Mutational analysis of a minibinder against a 2'-5' RNA ligase family protein

The starting design was a 63-residue minibinder that laid two helices against a 2'-5' RNA ligase family protein from the Microgenomates group.

Target sequence: MKIRYAVWVEVPQKIGLISKVKTPHLSILWPFFLNTGVTEKNILEKVRNILFESFEARLSKLSVWEQKDKKILVVEVEPKEKFQKIFGEVLLALRSDIVFDKSVFSEGLLPNFLPHITIDYDFNGDVSKLDKQELIKCFFAVDKMGLYREEERGRWIKCE

Starting binder sequence: MSEKEKEEKEELIKLLIELLYRLAAAYYQAKKSGAGGSFTPEKERQYIEQIEALIKMIIRVAQ

Computed backbone of the complex, before any changes:
Amino acid sequence: MKIRYAVWVEVPQKIGLISKVKTPHLSILWPFFLNTGVTEKNILEKVRNILFESFEARLSKLSVWEQKDKKILVVEVEPKEKFQKIFGEVLLALRSDIVFDKSVFSEGLLPNFLPHITIDYDFNGDVSKLDKQELIKCFFAVDKMGLYREEERGRWIKCE
Amino acid sequence: MSEKEKEEKEELIKLLIELLYRLAAAYYQAKKSGAGGSFTPEKERQYIEQIEALIKMIIRVAQ
Repeated sequence: MKIRYAVWVEVPQKIGLISKVKTPHLSILWPFFLNTGVTEKNILEKVRNILFESFEARLSKLSVWEQKDKKILVVEVEPKEKFQKIFGEVLLALRSDIVFDKSVFSEGLLPNFLPHITIDYDFNGDVSKLDKQELIKCFFAVDKMGLYREEERGRWIKCE
Repeated sequence: MSEKEKEEKEELIKLLIELLYRLAAAYYQAKKSGAGGSFTPEKERQYIEQIEALIKMIIRVAQ
């Protein structure tokens, strides 16, 4: 079986508590597999060697994204430009070592181009009735990112 | 810049352009299919902002 990897920014516990997702996260690079001959250690070292200037991120907006027959509740995160810059740096650094999970290229929204934290992958409510005020007051520092490996469907472990 | 690094950069740009095409096609289809109201201004915003971000990424990689 192919093992999926991803690159994420760590989400502080206080922000993670608002999510129904098993492993709350902000994705930098969408899921991928390692190319033949590439080890987890190789990728982990490359990820750890990518340096970026730390910055403050802000939860900006609750949004509902539609994916086929499901609605996904997310909180969008600012500033977009800083996350998109890091995504580009990671993508360039890892491009020759990885093969993207083909499901990333399915129809609809591409999650890495709008920085976000997923709250609920199967949202049935009405976003207009949610209390938005506490979410938009949340800030967190972005000063490191990690490599994550999928252990079971939907459950991810940080590589050490 | 080495020949290998140049080739990897070009391959990445080709991938990003393919993603841009797919995203633009998805936007067009959603807008066309949603004329009866299911394609909201918020949904359109989500597509447009992703398209803008992807274009900026292509420019960044191409530099």

On the binder's first helix, Leu12, Leu15 and Leu19 covered a largely hydrophobic surface that included target Trp30, Leu91, Leu92, Phe100 and Phe105. The second helix ran from target strand residues Val64 to Glu66, across the target loop bearing Leu110 and Phe113, to the target helix bearing Gln84 and Phe87. All structures described here, and every gain, loss or lack of change, were estimated by computation rather than measured.

The first variant changed binder glutamate 11, which grazed target Arg95, to tyrosine. Predicted affinity was lower. The ring made only marginal contact with the same arginine, so the mutation probably gave up a favorable charge for little in return.

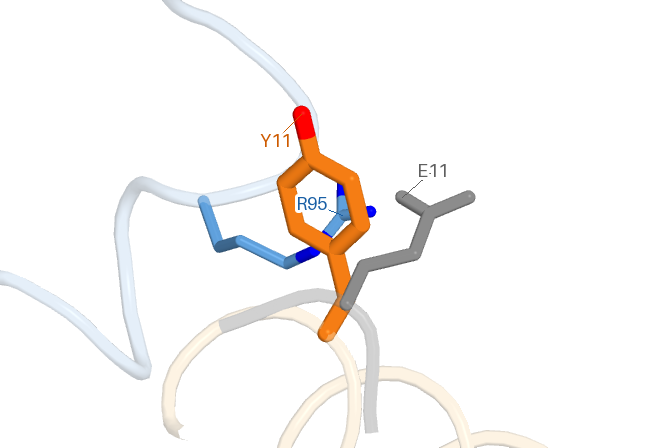
Glutamate 11 to tyrosine beside target Arg95, with the old side chain in gray, the new one in orange and target residues in blue. Each close-up shows one of several predicted models, with close polar atoms joined by dashes; the description keeps to bonds found in a majority of the models.

Alanine 26 to leucine was combined with tyrosine 47 to asparagine. The alanine had lightly touched target Gly108, and the tyrosine had rested on target Leu109. The pair was predicted to be highly damaging. The binder could not be placed reliably, so no contacts were available to explain the loss or assign it to either mutation.

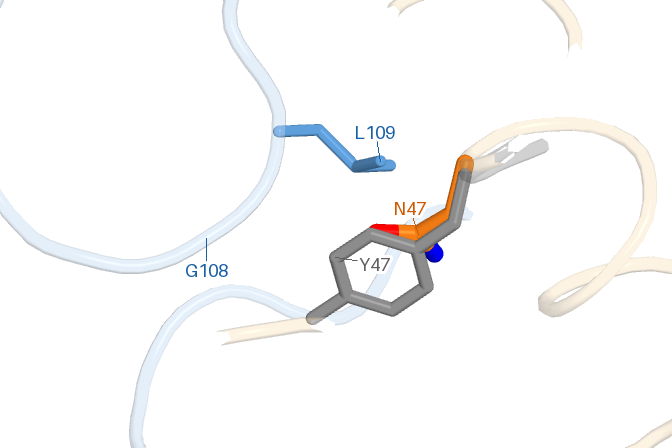
Tyrosine 47 to asparagine, overlaid on the parent's pose near target Gly108 and Leu109.

Another variant changed arginine 22 to glutamate and glutamate 49 to proline. The arginine had lain against target Phe105 and hydrogen-bonded to its backbone. The glutamate had touched target Leu114 and paired with target Lys80, while sitting near the like-charged target Glu76. This variant was predicted to bind better and became the parent sequence. The new residues kept the contacts with target Phe105 and Leu114, but the pose shifted, moving binder Leu12 onto target Gly88 and binder Glu8 and Glu11 onto target Leu92. This comparison alone could not separate the two mutations.

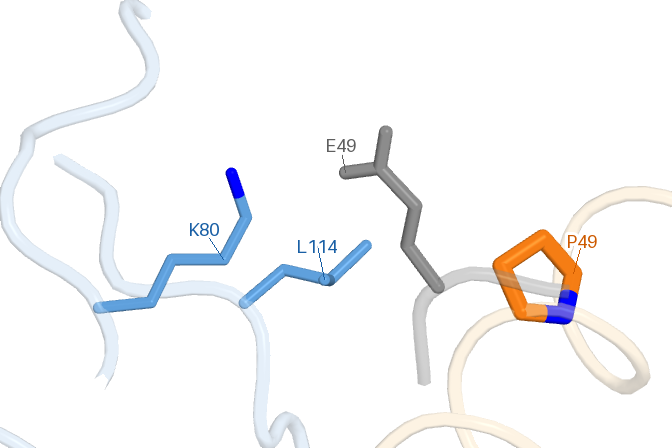
Glutamate 49 to proline, with target Lys80 and Leu114.

Threonine 40 to asparagine was tested with arginine 60 to isoleucine. The threonine, in a binder loop, had skimmed target Glu66, while the arginine had contacted target Glu81 and hydrogen-bonded to target Gln84. The result was expected to be a weaker binder. Binder Asn40 remained peripheral and Ile60 found no stable partner, suggesting that the arginine's long polar reach was missed.

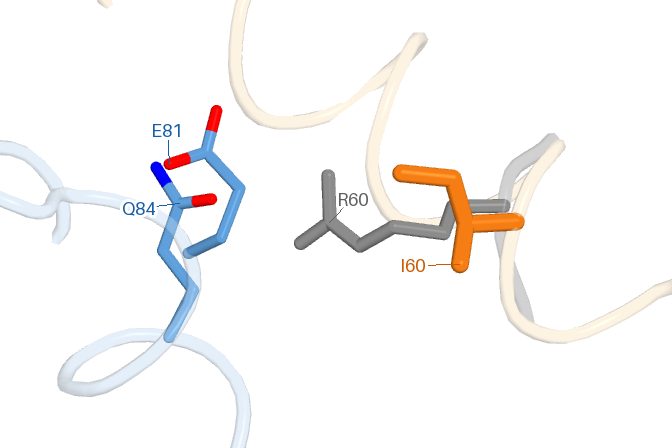
Arginine 60 to isoleucine, with target Glu81 and Gln84.

Binder methionine 57, which lay against target Gln84, Phe87 and Phe113, was changed to tyrosine. The mutation was predicted to be tolerated, with about the same affinity, and was not retained. The tyrosine hydrogen-bonded to the backbone of target Gln84 but lost target Phe87, changes that may have offset each other.

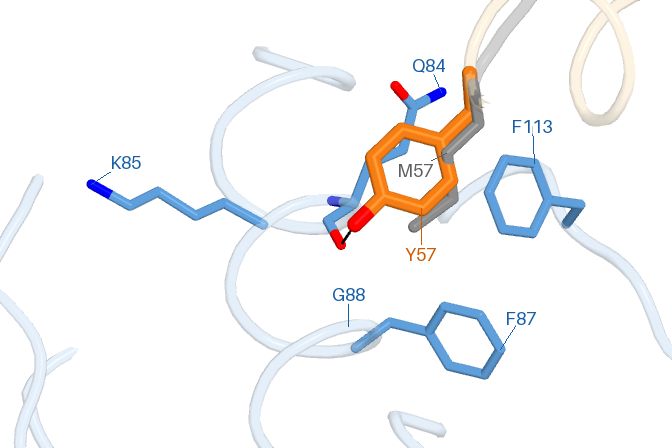
Methionine 57 to tyrosine among target Gln84, Lys85, Phe87, Gly88 and Phe113.

Methionine 57 to phenylalanine and arginine 60 to tyrosine together replaced both residues that met target Gln84. Predicted affinity fell. Both rings reached target Lys85, to which the tyrosine hydrogen-bonded, but position 57 lost target Phe87 and position 60 lost target Glu81 and Gln84. Removal of the arginine was again a plausible cause, although it was not isolated.

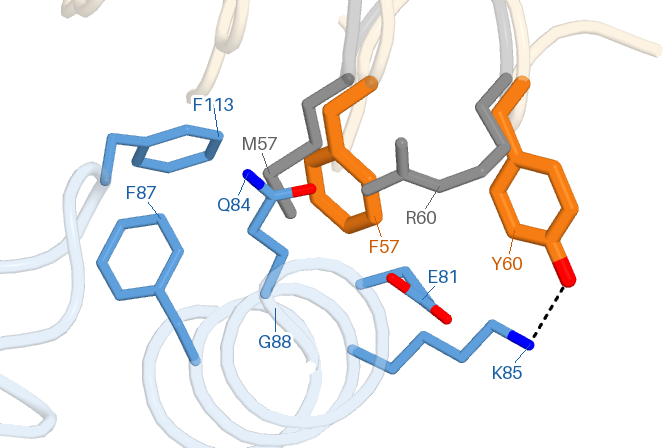
Methionine 57 to phenylalanine and arginine 60 to tyrosine, near target Glu81, Gln84, Lys85, Phe87 and Phe113.

Binder proline 49, in contact with target Leu114, was returned to glutamate. This was predicted to be advantageous, and the variant became the parent sequence. The glutamate scarcely reached target Leu114, but binder Glu22 gained a salt bridge to target Lys102. Removing a proline probably favored a regular second helix. The parent now differed from the start only by arginine 22 to glutamate, which tied the net predicted gain to that mutation.

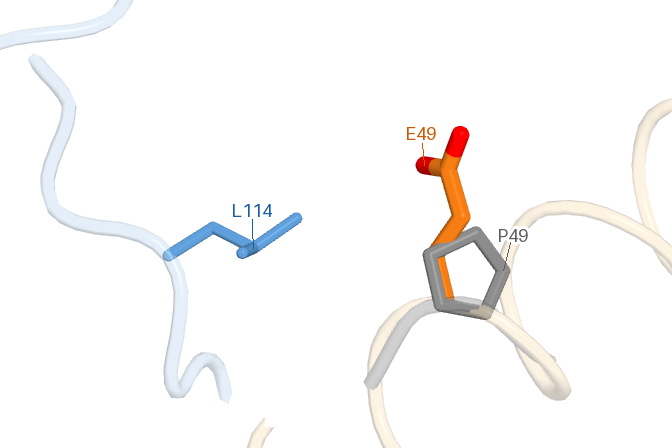
Proline 49 to glutamate beside target Leu114.

Glutamate 8 to aspartate was paired with glutamine 50 to serine. The glutamate had brushed target Leu92, and the glutamine had sat against target Leu110 and Asn112. The combination was expected to hurt binding. Binder Asp8 formed a salt bridge with target Arg95 and binder Ser50 met target Phe113, but contacts elsewhere disappeared, including that of binder Leu19 with target Phe100. Serine may have been too short to seat the helix against the target loop as glutamine had.

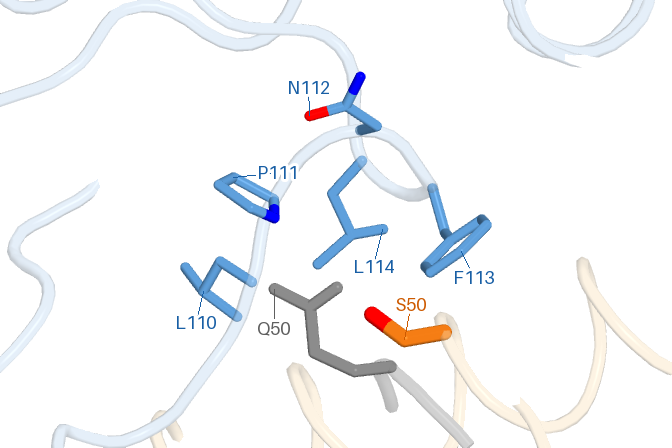
Glutamine 50 to serine beside the target loop from Leu110 to Leu114.

Glutamine 46 to tryptophan was introduced with arginine 60 to histidine. The glutamine had lain along target Trp65 and Glu66, hydrogen-bonding to the latter's backbone, and the arginine had engaged target Glu81 and Gln84. Predicted affinity was much lower. The tryptophan touched target Trp65 and Leu110 without the backbone bond, and the histidine made no lasting contact. Losing polar anchors at two separate points on the second helix likely contributed.

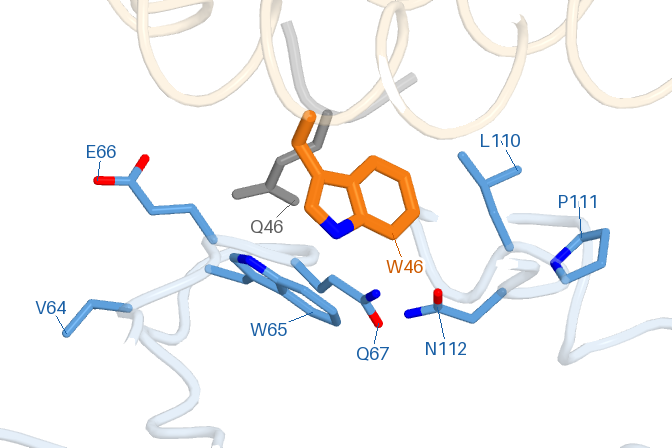
Glutamine 46 to tryptophan, with target Val64 to Gln67 and Leu110 to Asn112.

Glutamate 22 to isoleucine was combined with glutamine 46 to tyrosine. The glutamate had engaged target Lys102 and Phe105, and the glutamine target Trp65 and Glu66. This variant was predicted to bind far worse. The isoleucine had no consistent partner, while the tyrosine hydrogen-bonded to target Gln67 and Asn112. These new bonds apparently could not replace the lost salt bridge and backbone hydrogen bond.

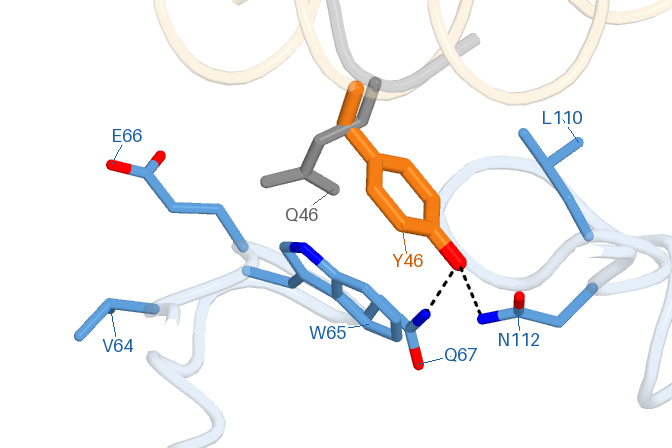
Glutamine 46 to tyrosine near target Trp65, Glu66, Gln67, Leu110 and Asn112.

Leucine 19 to methionine and tyrosine 47 to phenylalanine were made together. The leucine had nestled against target Trp30 and Phe100, and the tyrosine against target Leu110. The pair was predicted to be severely damaging. Both replacements kept those partners and the methionine added target Leu91, so the local contacts did not explain the result. Binder Glu22 lost its salt bridge and binder Ala26 left target Phe105, which may indicate altered seating of the first helix.

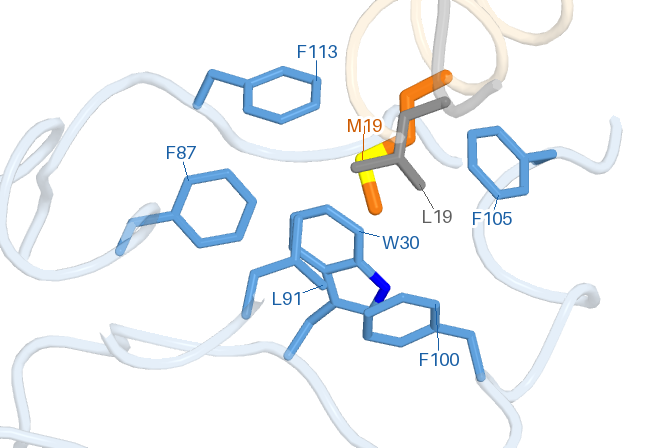
Leucine 19 to methionine among target Trp30, Phe87, Leu91, Phe100, Phe105 and Phe113.

Binder glutamate 22, the partner of target Lys102 and Phe105, was next changed to lysine alone. A much weaker binder was expected from this mutation. The lysine still touched target Phe105, but the salt bridge was gone, as was the bond from binder Gln46 to the target backbone. A positive charge near target Lys102 was probably unfavorable in this sequence.

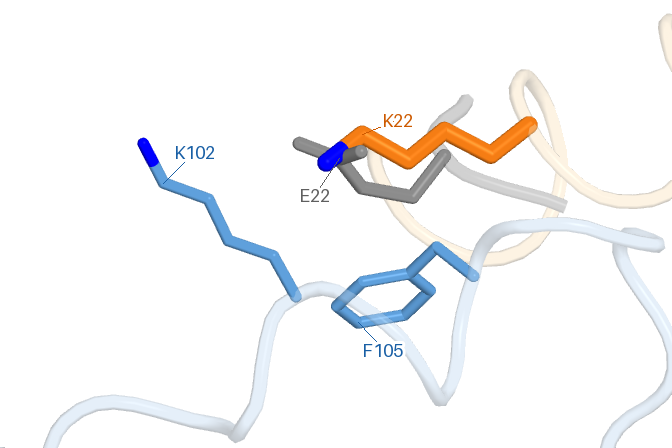
Glutamate 22 to lysine, with target Lys102 and Phe105.

Glutamine 50 to tyrosine replaced the side chain lying against target Leu110 and Asn112. The variant was predicted to bind worse. The ring met target Trp65, Pro111 and Leu114 instead, and binder Tyr47 lost target Leu110. Together with the serine variant, this suggested that a medium-sized side chain suited the position.

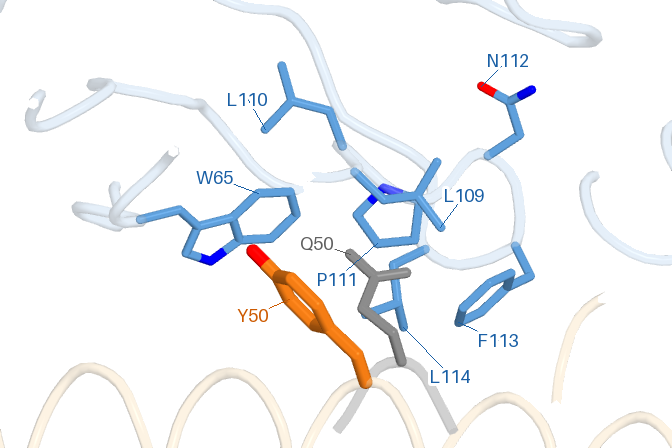
Glutamine 50 to tyrosine, with target Trp65 and Leu109 to Leu114.

Binder leucine 12, which rested over target Gly88, was changed to proline. Predicted affinity dropped sharply, and no dependable binding pose emerged. Proline lacks the backbone hydrogen needed for helical bonding and may have distorted the first helix.

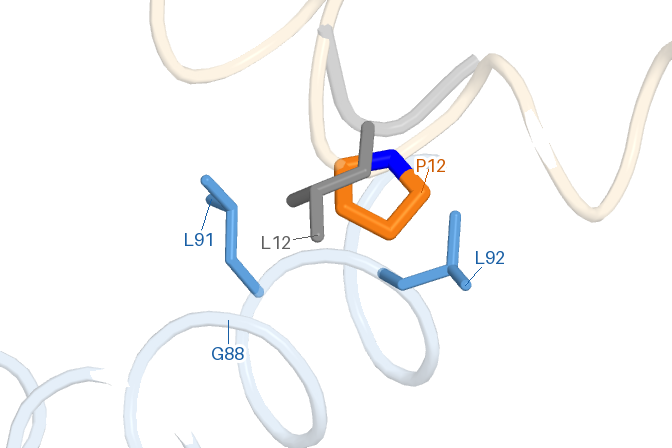
Leucine 12 to proline, overlaid on the parent's pose near target Gly88, Leu91 and Leu92.

Glutamate 22 to lysine was then combined with methionine 57 to phenylalanine. The glutamate had engaged target Lys102 and Phe105, and the methionine target Gln84 and Phe87. The pair was predicted to be tolerated, with no clear gain, and the parent was kept. The salt bridge was again absent, but the phenylalanine held the methionine's partners and added target Lys85, Gly88 and Phe113. Since the lysine alone had fared so poorly, this broader packing appeared to compensate, although phenylalanine was never tested by itself.

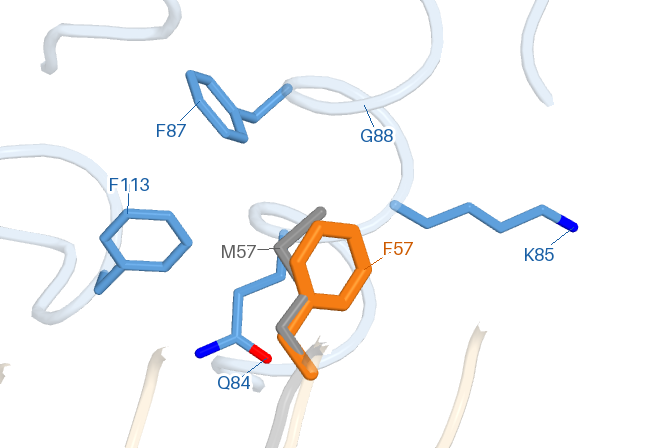
Methionine 57 to phenylalanine among target Gln84, Lys85, Phe87, Gly88 and Phe113.

Glutamate 42 to isoleucine was paired with isoleucine 59 to glutamate. The former position had only grazed target Val64 and Glu66, and the latter had no regular target contact. Predicted affinity was higher, and both mutations entered the parent sequence. Binder Ile42 lay across target Val64, Trp65 and Glu66, while binder Glu59 stayed out of the interface. Binder Tyr47 also gained a hydrogen bond to the backbone of target Phe105. A hydrophobic side chain plausibly suited the strand better than an acid near target Glu66, though position 59 may also have contributed.

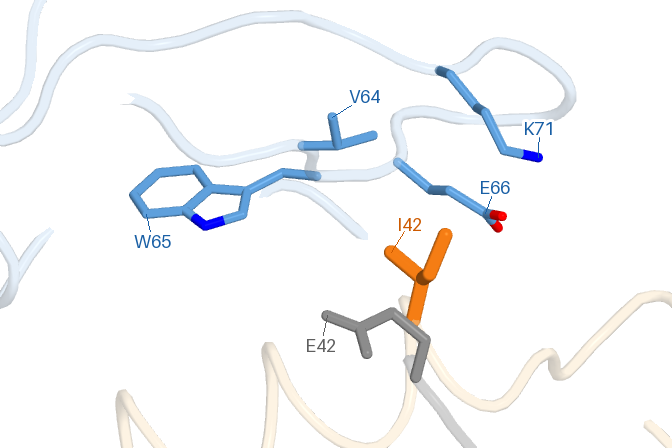
Glutamate 42 to isoleucine, with target Val64, Trp65, Glu66 and Lys71.

Leucine 12 to isoleucine altered the branching of the side chain over target Gly88. The mutation was predicted to be damaging. The isoleucine contacted target Leu92 instead, suggesting that leucine's shape better filled the space above the glycine.

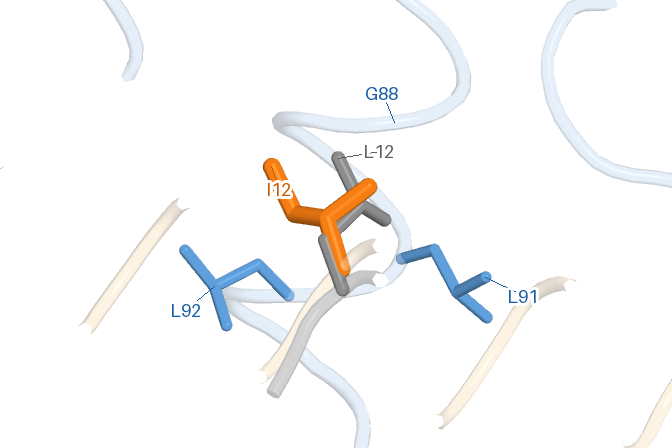
Leucine 12 to isoleucine, with target Gly88, Leu91 and Leu92.

Binder glutamate 11, which by now touched target Leu92 and formed a salt bridge with target Arg95, was changed to leucine. Predicted affinity was essentially unchanged, and the mutation was not carried forward. The leucine touched both target residues, and binder Leu23 gained target Phe105, so hydrophobic contact may have balanced the lost charge pair.

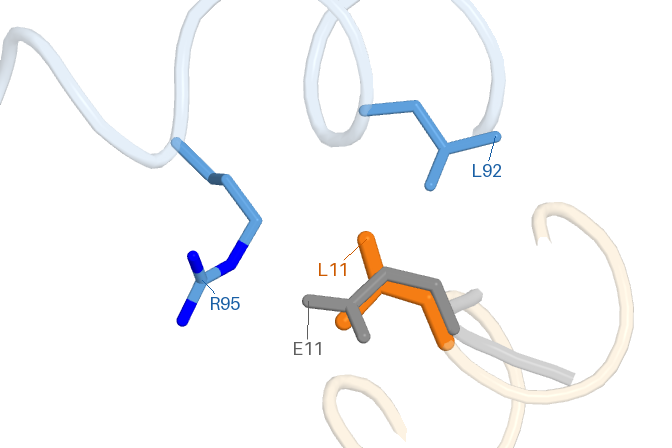
Glutamate 11 to leucine, with target Leu92 and Arg95.

Glutamate 8 to tyrosine was combined with leucine 12 to glycine. The glutamate had been at the edge of target Leu92, and the leucine had covered target Gly88. The variant was expected to be a far weaker binder. The tyrosine settled on target Leu92, but the glycine hardly reached the target and binder Glu22 lost its salt bridge. Glycine probably both removed packing and loosened the helix, although its effect was not isolated.

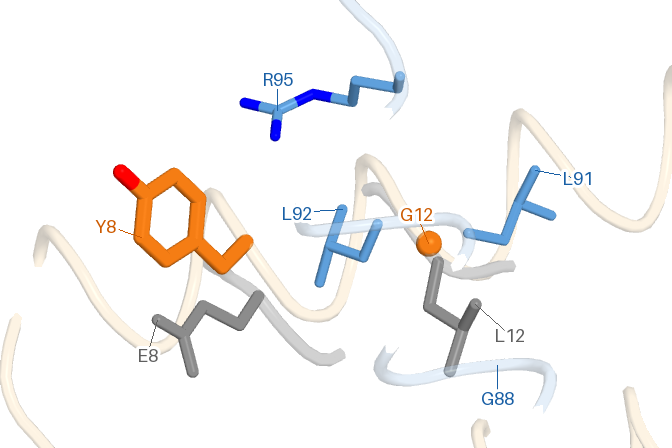
Leucine 12 to glycine and glutamate 8 to tyrosine, with target Gly88, Leu91, Leu92 and Arg95.

The best design overall carried arginine 22 to glutamate, glutamate 42 to isoleucine and isoleucine 59 to glutamate. It was predicted to bind far better than the starting design, and its interface was modelled with confidence.

Final binder sequence: MSEKEKEEKEELIKLLIELLYELAAAYYQAKKSGAGGSFTPIKERQYIEQIEALIKMIERVAQ

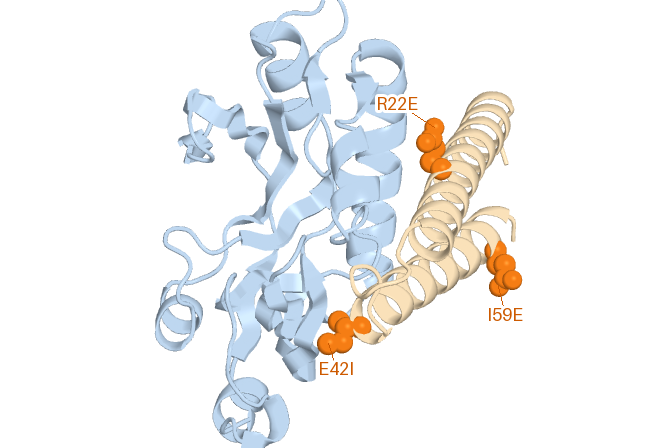
The final complex, with the target in pale blue, the binder in pale orange and side chains that differ from the start as orange spheres.

On the binder's first helix, the predictions favored a hydrophobic stripe bordered by acidic residues. Binder Leu12 covered target Gly88, binder Leu19 met target Trp30 and Phe100, and binder Glu22 paired with target Lys102. Position 11 accepted glutamate or leucine beside target Arg95. Binder Leu15, Leu23, Ala53 and Leu54 also lined the interface but were never varied.

On the second helix, the favored design placed a hydrophobic isoleucine at 42 on the target strand, a glutamine at 46 bonded to the backbone of target Glu66, and a tyrosine at 47 and glutamine at 50 against target Leu110. Position 57 accommodated methionine or an aromatic ring, while arginine at 60 reached target Glu81 and Gln84. The predictions argued against proline within either helix, isoleucine at 12, tyrosine at 11 or 50, and an uncompensated positive charge at 22. Glycine at 12, bulky rings at 46 and replacement of binder Leu19, Tyr47 or Arg60 also appeared unfavorable, although that evidence came only from paired mutations.